A site made largely of loops poses an awkward chemical problem: nonpolar side chains lie among exposed backbone groups and charges, so a binder has to cover the greasy parts without stranding the polar ones. The target here is a cupin type-2 domain-containing protein, and the binder is an 86-residue helical minibinder. All structures and binding changes below are a computational model's predictions, and none has been observed experimentally.

Target: MRFTGYVFASLLLVSPWTLADEHPASVRLESLLKADKSWDGTRYTHYPSGQPELSVVKITLPPHASLPWHQHAAPNAAYVLSGELTVEKKADGKKLTLRKGEVLPEMVGEIHRGHSGAEPVELIVFYAGQADAPLSTAE

Starting binder: QSPLERQFEAMMQQGGLPNKKLMDLKDAVRAYKKGKKKSKNPEAFAELQEYLAKGMTDEEVVEMAEKEQEVMDKQFAKVWNKLMSQ

In silico complex, binder last:
Amino acid sequence: MRFTGYVFASLLLVSPWTLADEHPASVRLESLLKADKSWDGTRYTHYPSGQPELSVVKITLPPHASLPWHQHAAPNAAYVLSGELTVEKKADGKKLTLRKGEVLPEMVGEIHRGHSGAEPVELIVFYAGQADAPLSTAE
Amino acid sequence: QSPLERQFEAMMQQGGLPNKKLMDLKDAVRAYKKGKKKSKNPEAFAELQEYLAKGMTDEEVVEMAEKEQEVMDKQFAKVWNKLMSQ
Repeated sequence: MRFTGYVFASLLLVSPWTLADEHPASVRLESLLKADKSWDGTRYTHYPSGQPELSVVKITLPPHASLPWHQHAAPNAAYVLSGELTVEKKADGKKLTLRKGEVLPEMVGEIHRGHSGAEPVELIVFYAGQADAPLSTAE
Repeated sequence: QSPLERQFEAMMQQGGLPNKKLMDLKDAVRAYKKGKKKSKNPEAFAELQEYLAKGMTDEEVVEMAEKEQEVMDKQFAKVWNKLMSQ
């Protein structure tokens, strides 16, 4: 009876490495953003004082596109769902490029815009805003 | 999808703002000034040649394109403000 390969096949089907690849062994916490400053190094000063109103929006840029020059009155964070986002500060031309899975701590009160490159960009943006105030104002 | 959201998407599909068409045209002007028969974007080069055939200078073509871009930027900013105030 020559069944050495039979035993090896059974052991491979129950590999703990296969199970670990699909599910974490425990609850995991991954901090994606913890910031008291926007990406240009400017300190956040306050949240809006009016009635809180949370907003989460999805923004899609086609390739080789730019959003309008704009600003925000409220702290906000942009998660790059897909593609690569380049943000540009108007005042001094500073830029930052973020890839899929990274989070942008966006500027408050400073004119900026986002750019896509050769690939489309999808963003999920969270605004810590207030009722009856716009999420953004274009220049 | 609202009419305003469709308008914003249509503007984004044109390459968003503001630079692709203008940058391609400026590149076409550089190639033309060097005596080249094409630029990186052959459609932009063909467009430049059409304007030159109508009697415009290359400087006038760039100035016209910059003014057109400014108009489109203002329209895009207006649509953006409406969307972001909803």

At the outset, binder helix 1 meets the target's P62, S66 and L67, while helix 3 reaches target P68, H70, Y127 and the loop from L135 to A138. Target residues are labelled as such throughout, and all others belong to the binder.

The first variant combines G15Y, W80N and S85M. In helix 1, G15 grazes target H64, A65 and S66. In helix 3, S85 brushes target P134, while W80 lies against target L67, P68, H70, S136 and A138 and hydrogen bonds to that serine. The combination is predicted to impair binding, and no reliable pose emerges. Losing the broad indole is the obvious suspect, though the other mutations may contribute.

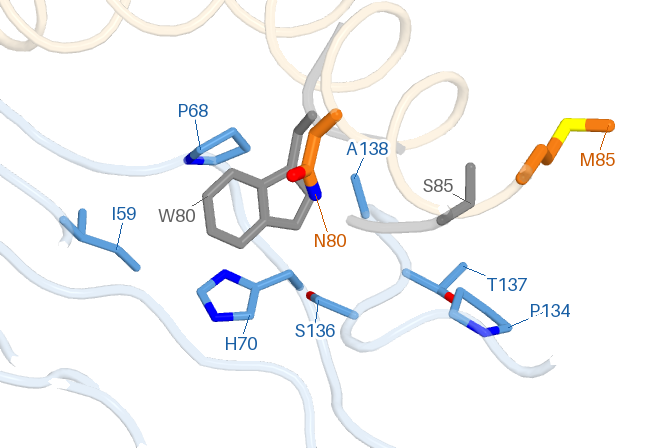
W80N and S85M laid onto the earlier pose near target P68, H70, P134 and S136, with old side chains gray, new ones orange and target residues blue. Dashes in these pictures mark polar contacts in a single prediction; a bond that most other predictions lack is treated as absent in the text.

Next come A77M and N81M in helix 3. A77 just reaches target A138 and E139, and N81 both rests on target A138 and hydrogen bonds to its backbone. Predicted affinity decreases. The placement is uncertain, so it is unclear whether the methionines crowd the loop or simply lack a needed polar group.

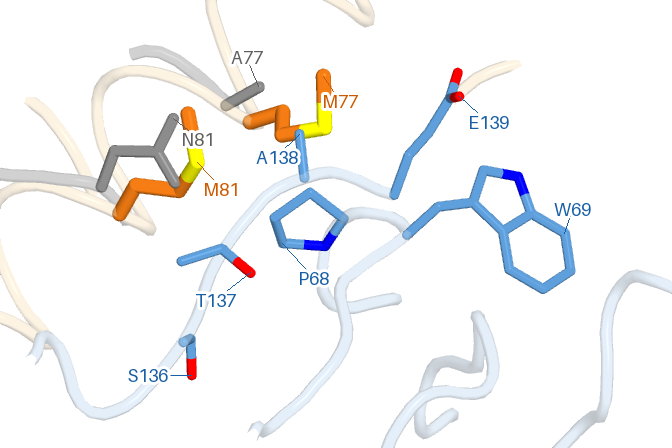
N81M and A77M near target S136, T137, A138 and E139.

N81M alone tests the asparagine bonded to target A138. This too is a poorer predicted binder, again without a dependable pose. The mutation is therefore harmful by itself, probably because methionine cannot donate a side-chain hydrogen bond to the target backbone.

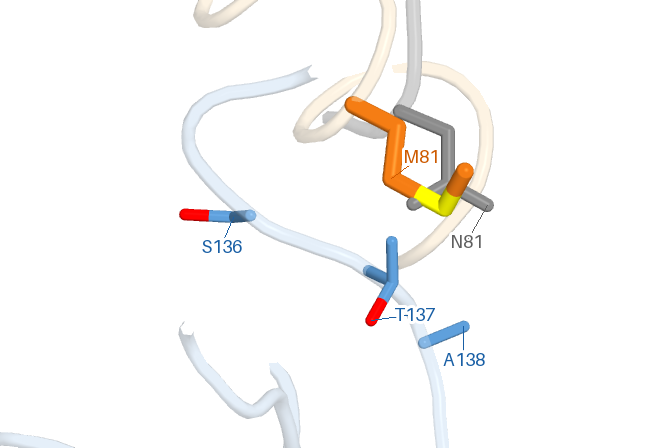
N81M beside target S136, T137 and A138.

R30E reverses the charge of a helix 1 residue that has no consistent contact with the target. It is predicted to improve binding and becomes the running best. E30 finds no regular partner at this stage either, and L17 loses its backbone hydrogen bond to target S66, so the contacts do not explain the gain. Longer-range attraction to the site's basic residues is one possibility.

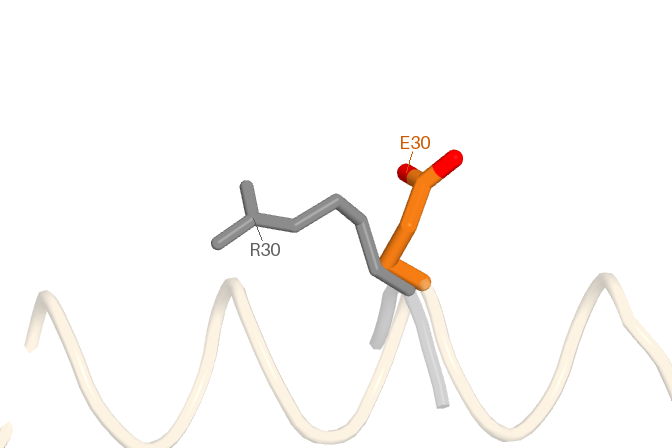
R30E, with the old binder laid onto the new pose and no target residue near enough to be drawn.

On that background, F8V and M84L are tried together. F8 in helix 1 lightly touches target L67. M84, near the end of helix 3, nestles against target Y127, L135 and S136 and shares a backbone hydrogen bond with that leucine. Predicted binding is much weaker, and the model cannot settle on a pose. Both replacements are nonpolar, which suggests that size and shape matter, but the blame cannot be divided.

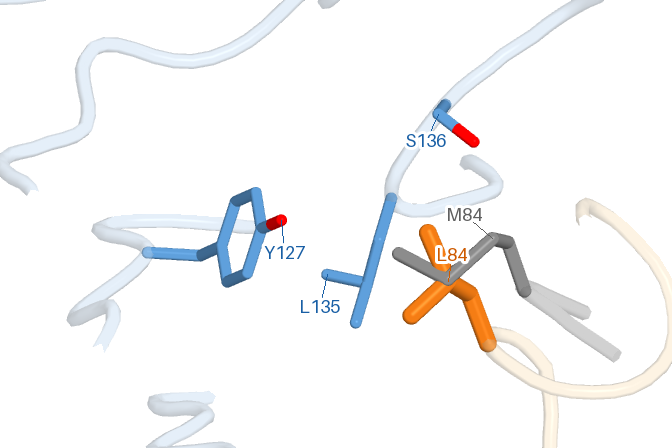
M84L near target Y127, L135 and S136.

M84A trims that same side chain, the one against target Y127, L135 and S136, to a methyl group. It is expected to reduce affinity sharply, and it yields no trustworthy pose. Alanine has the same backbone groups and suits a helix, so the likely loss is methionine's nonpolar reach.

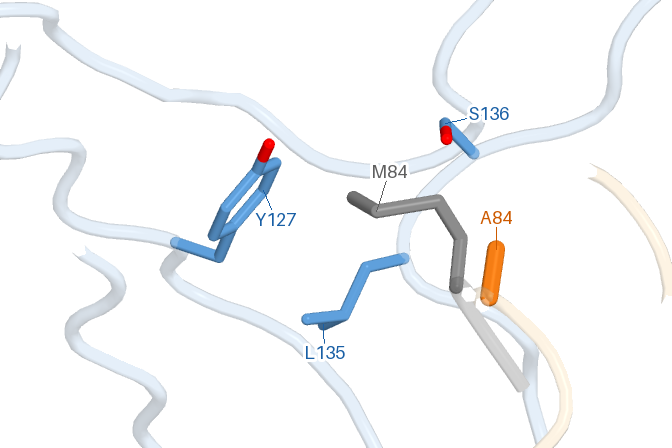
M84A with target Y127, L135 and S136.

M12I and P18V both alter helix 1, where M12 rests on target P62 and L67 and P18 skims target H64. The pair is predicted to impair binding, leaving the docking uncertain. Both new residues branch at the beta carbon, which may fit this stretch poorly, though neither is tested alone.

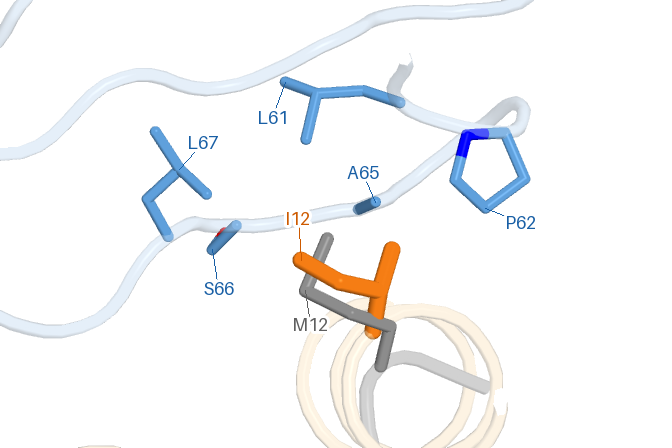
M12I near target L61, P62, A65 and L67.

Another variant carries M11L, G16A and V61I. M11 in helix 1 and V61 in helix 3 make no lasting target contact, whereas G16 in the running best has a backbone hydrogen bond to target S66. Predicted affinity increases, and all three mutations are carried forward. A16 only brushes target P63 and H64, and L11 and I61 stay off the interface. However, M12 gains contact with target L61 and A65, and N19 gains a hydrogen bond to the backbone of target H64. Helix 1 seems to sit better against the loop, although no single mutation can be credited.

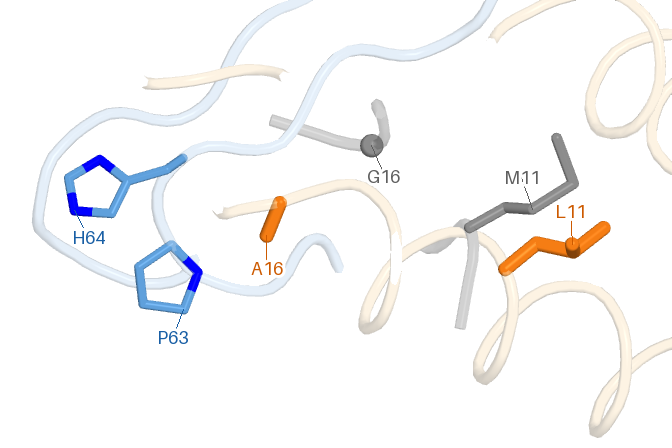
G16A and M11L near target P63 and H64, with the old binder laid onto the new pose.

Q69I and N81T change a helix 3 residue with no regular target partner and the asparagine at target A138. The result is a poorer predicted binder. T81 keeps the hydrogen bond but loses the packing, and N19 loses its bonds to target H64 and S66. A new salt bridge between K26 and target E88 apparently does not compensate. Hydrogen bonding at position 81 may be only part of the job.

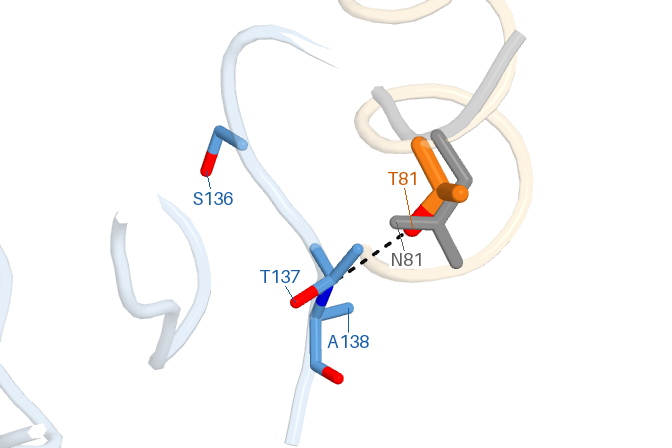
N81T next to target S136, T137 and A138.

S39G, D58P and D73E follow. S39 in a loop and D58 in helix 3 have no steady partners on the target, while D73, further along that helix, forms a salt bridge with target R113. Predicted binding is weaker. E73 only grazes the arginine, and M12 loses target A65. The lost bridge could matter, but so could the glycine and proline, which can alter the binder's fold without touching the target.

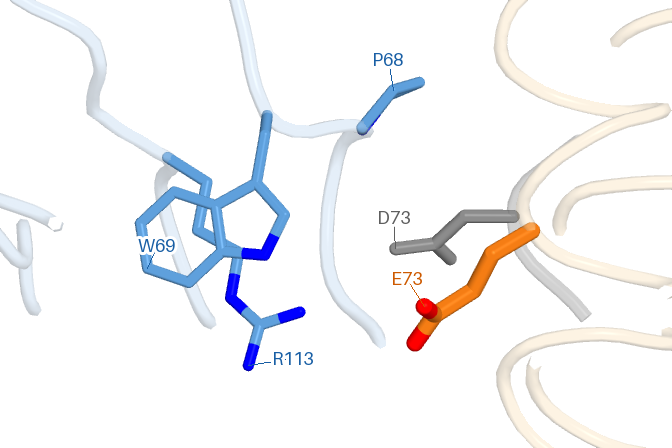
D73E near target P68, W69 and R113.

N19Q lengthens the helix 1 amide that hydrogen bonds to target S66 and the backbone of target H64. It is predicted to impair binding severely. Q19 keeps the bond to the serine but loses the backbone bond, even as A16 picks up contact with target A65. The extra methylene probably leaves the amide unable to serve both partners.

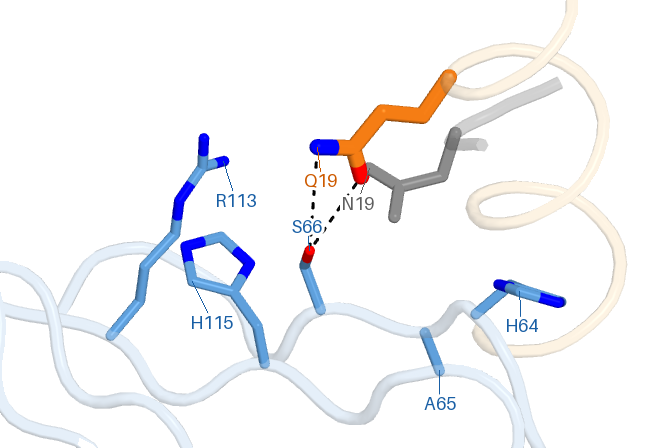
N19Q near target H64, A65 and S66.

W80F comes paired with S85D. W80 still spans target L67, P68, H70, S136 and A138, with its hydrogen bond to the serine, and S85 now rests on target P134. Predicted affinity decreases steeply. D85 keeps its proline contact, but F80 covers only target L67, P68 and H70. Phenylalanine lacks the indole's reach and its NH, a plausible cause, although the new charge at 85 may also cost something.

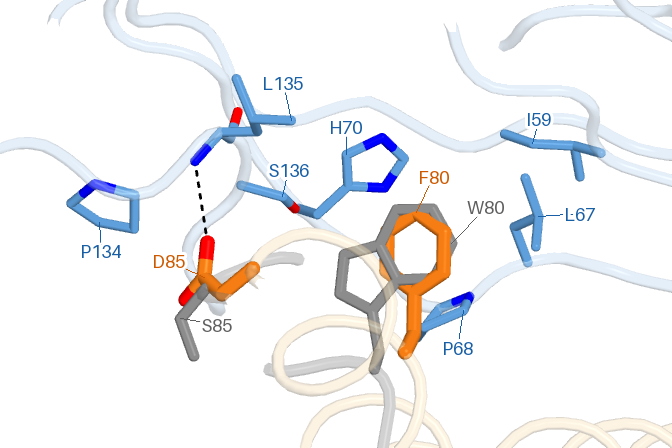
W80F and S85D among target L67, P68, H70, P134 and S136.

A16G, F76R and M84Y replace the alanine near target P63 and H64, the helix 3 phenylalanine on target P68, and the methionine against target Y127, L135 and S136. This is a far poorer predicted binder, with no credible pose. A more flexible backbone, a charge beside proline and a bulky ring in methionine's place could each be responsible.

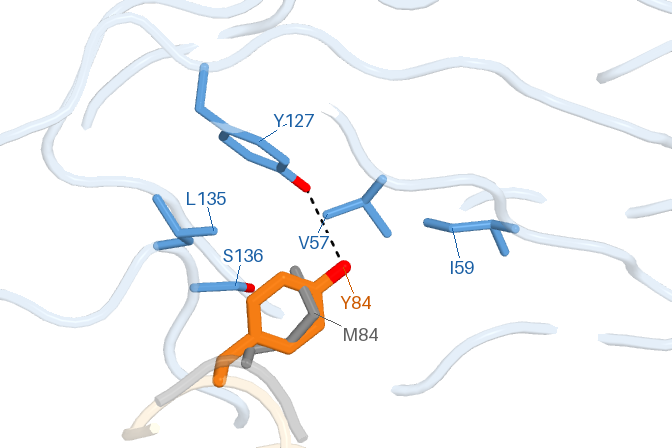
M84Y near target I59, Y127, L135 and S136.

F76W and M84L keep both positions hydrophobic, one facing target P68 and the other target Y127, L135 and S136. Predicted binding is much weaker. W76 still meets the proline. L84 retains the backbone bond and contact with target S136 but no longer packs against target Y127 or L135, and M12 loses target L61. Branched leucine seems unable to copy methionine's fit, though the larger ring at 76 may share the blame.

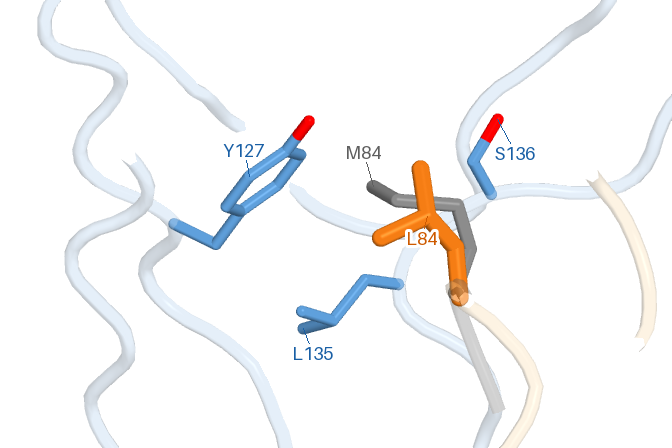
M84L beside target Y127, L135 and S136.

M12I returns, now with F76L. M12 lies across target L61, P62 and A65, and F76 sits on target P68. The pair is expected to reduce affinity. I12 moves to target T60 and P62, and L76 also meets that proline, while N19 loses its bond to target S66 and W80 its packing against target S136. The binder appears to have slid out of register.

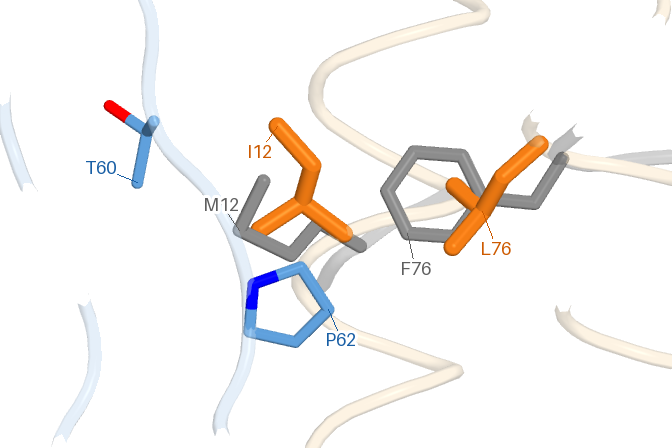
M12I and F76L near target T60 and P62, with the old binder laid onto the new pose.

D73E and F76M together change the aspartate paired with target R113 and the ring on target P68. They are predicted to improve binding and are kept. E73 hydrogen bonds to target W69, M76 lightly touches target S66 and P68, and F8 gains contact with target P68. The slimmer methionine may let F8 move in. D73E also appeared in a poorer predicted binder, so its value may depend on the mutations that accompany it.

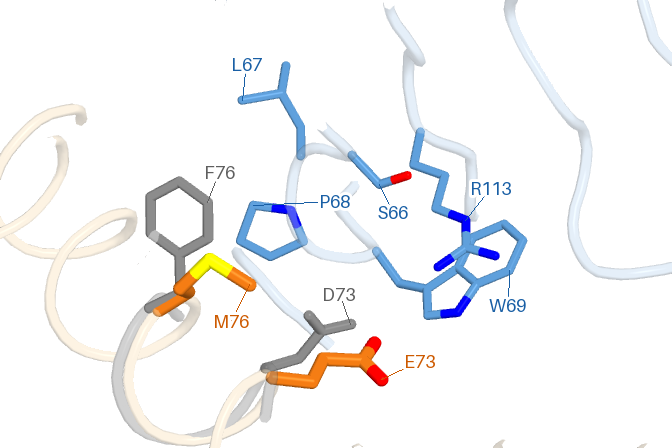
F76M and D73E near target S66, P68, W69 and R113.

That variant is the best overall, carrying M11L, G16A, R30E, V61I, D73E and F76M. It is a far better predicted binder than the start, and its interface is modelled with confidence.

Final binder: QSPLERQFEALMQQGALPNKKLMDLKDAVEAYKKGKKKSKNPEAFAELQEYLAKGMTDEEIVEMAEKEQEVMEKQMAKVWNKLMSQ

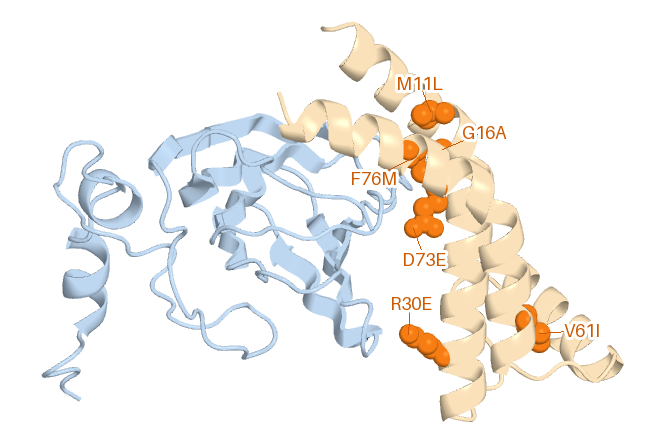
The final complex, with the target pale blue, the binder pale orange and side chains that differ from the start as orange spheres.

For this target, the predictions favor nonpolar side chains of the appropriate shape, flanked by precisely placed hydrogen bonds. Helix 3 needs tryptophan at 80 to link target L67, P68 and H70 with target S136 and A138, asparagine at 81 for the backbone of target A138, and methionine at 84 against target L135 and S136. Helix 1 does best with F8 on target L67 and P68, M12 across target L61, P62 and A65, and the short amide of N19 at target H64 and S66. At the edges, the predictions favor E73 together with M76, and glutamate at 30, which in the final model forms a salt bridge with target K95.

The clearest things to avoid, each tested alone, are shrinking M84, lengthening N19 and making position 81 nonpolar. Leucine or tyrosine at 84, isoleucine at 12 and smaller residues at 80 also accompany weaker predicted binding, though only in combination with other mutations.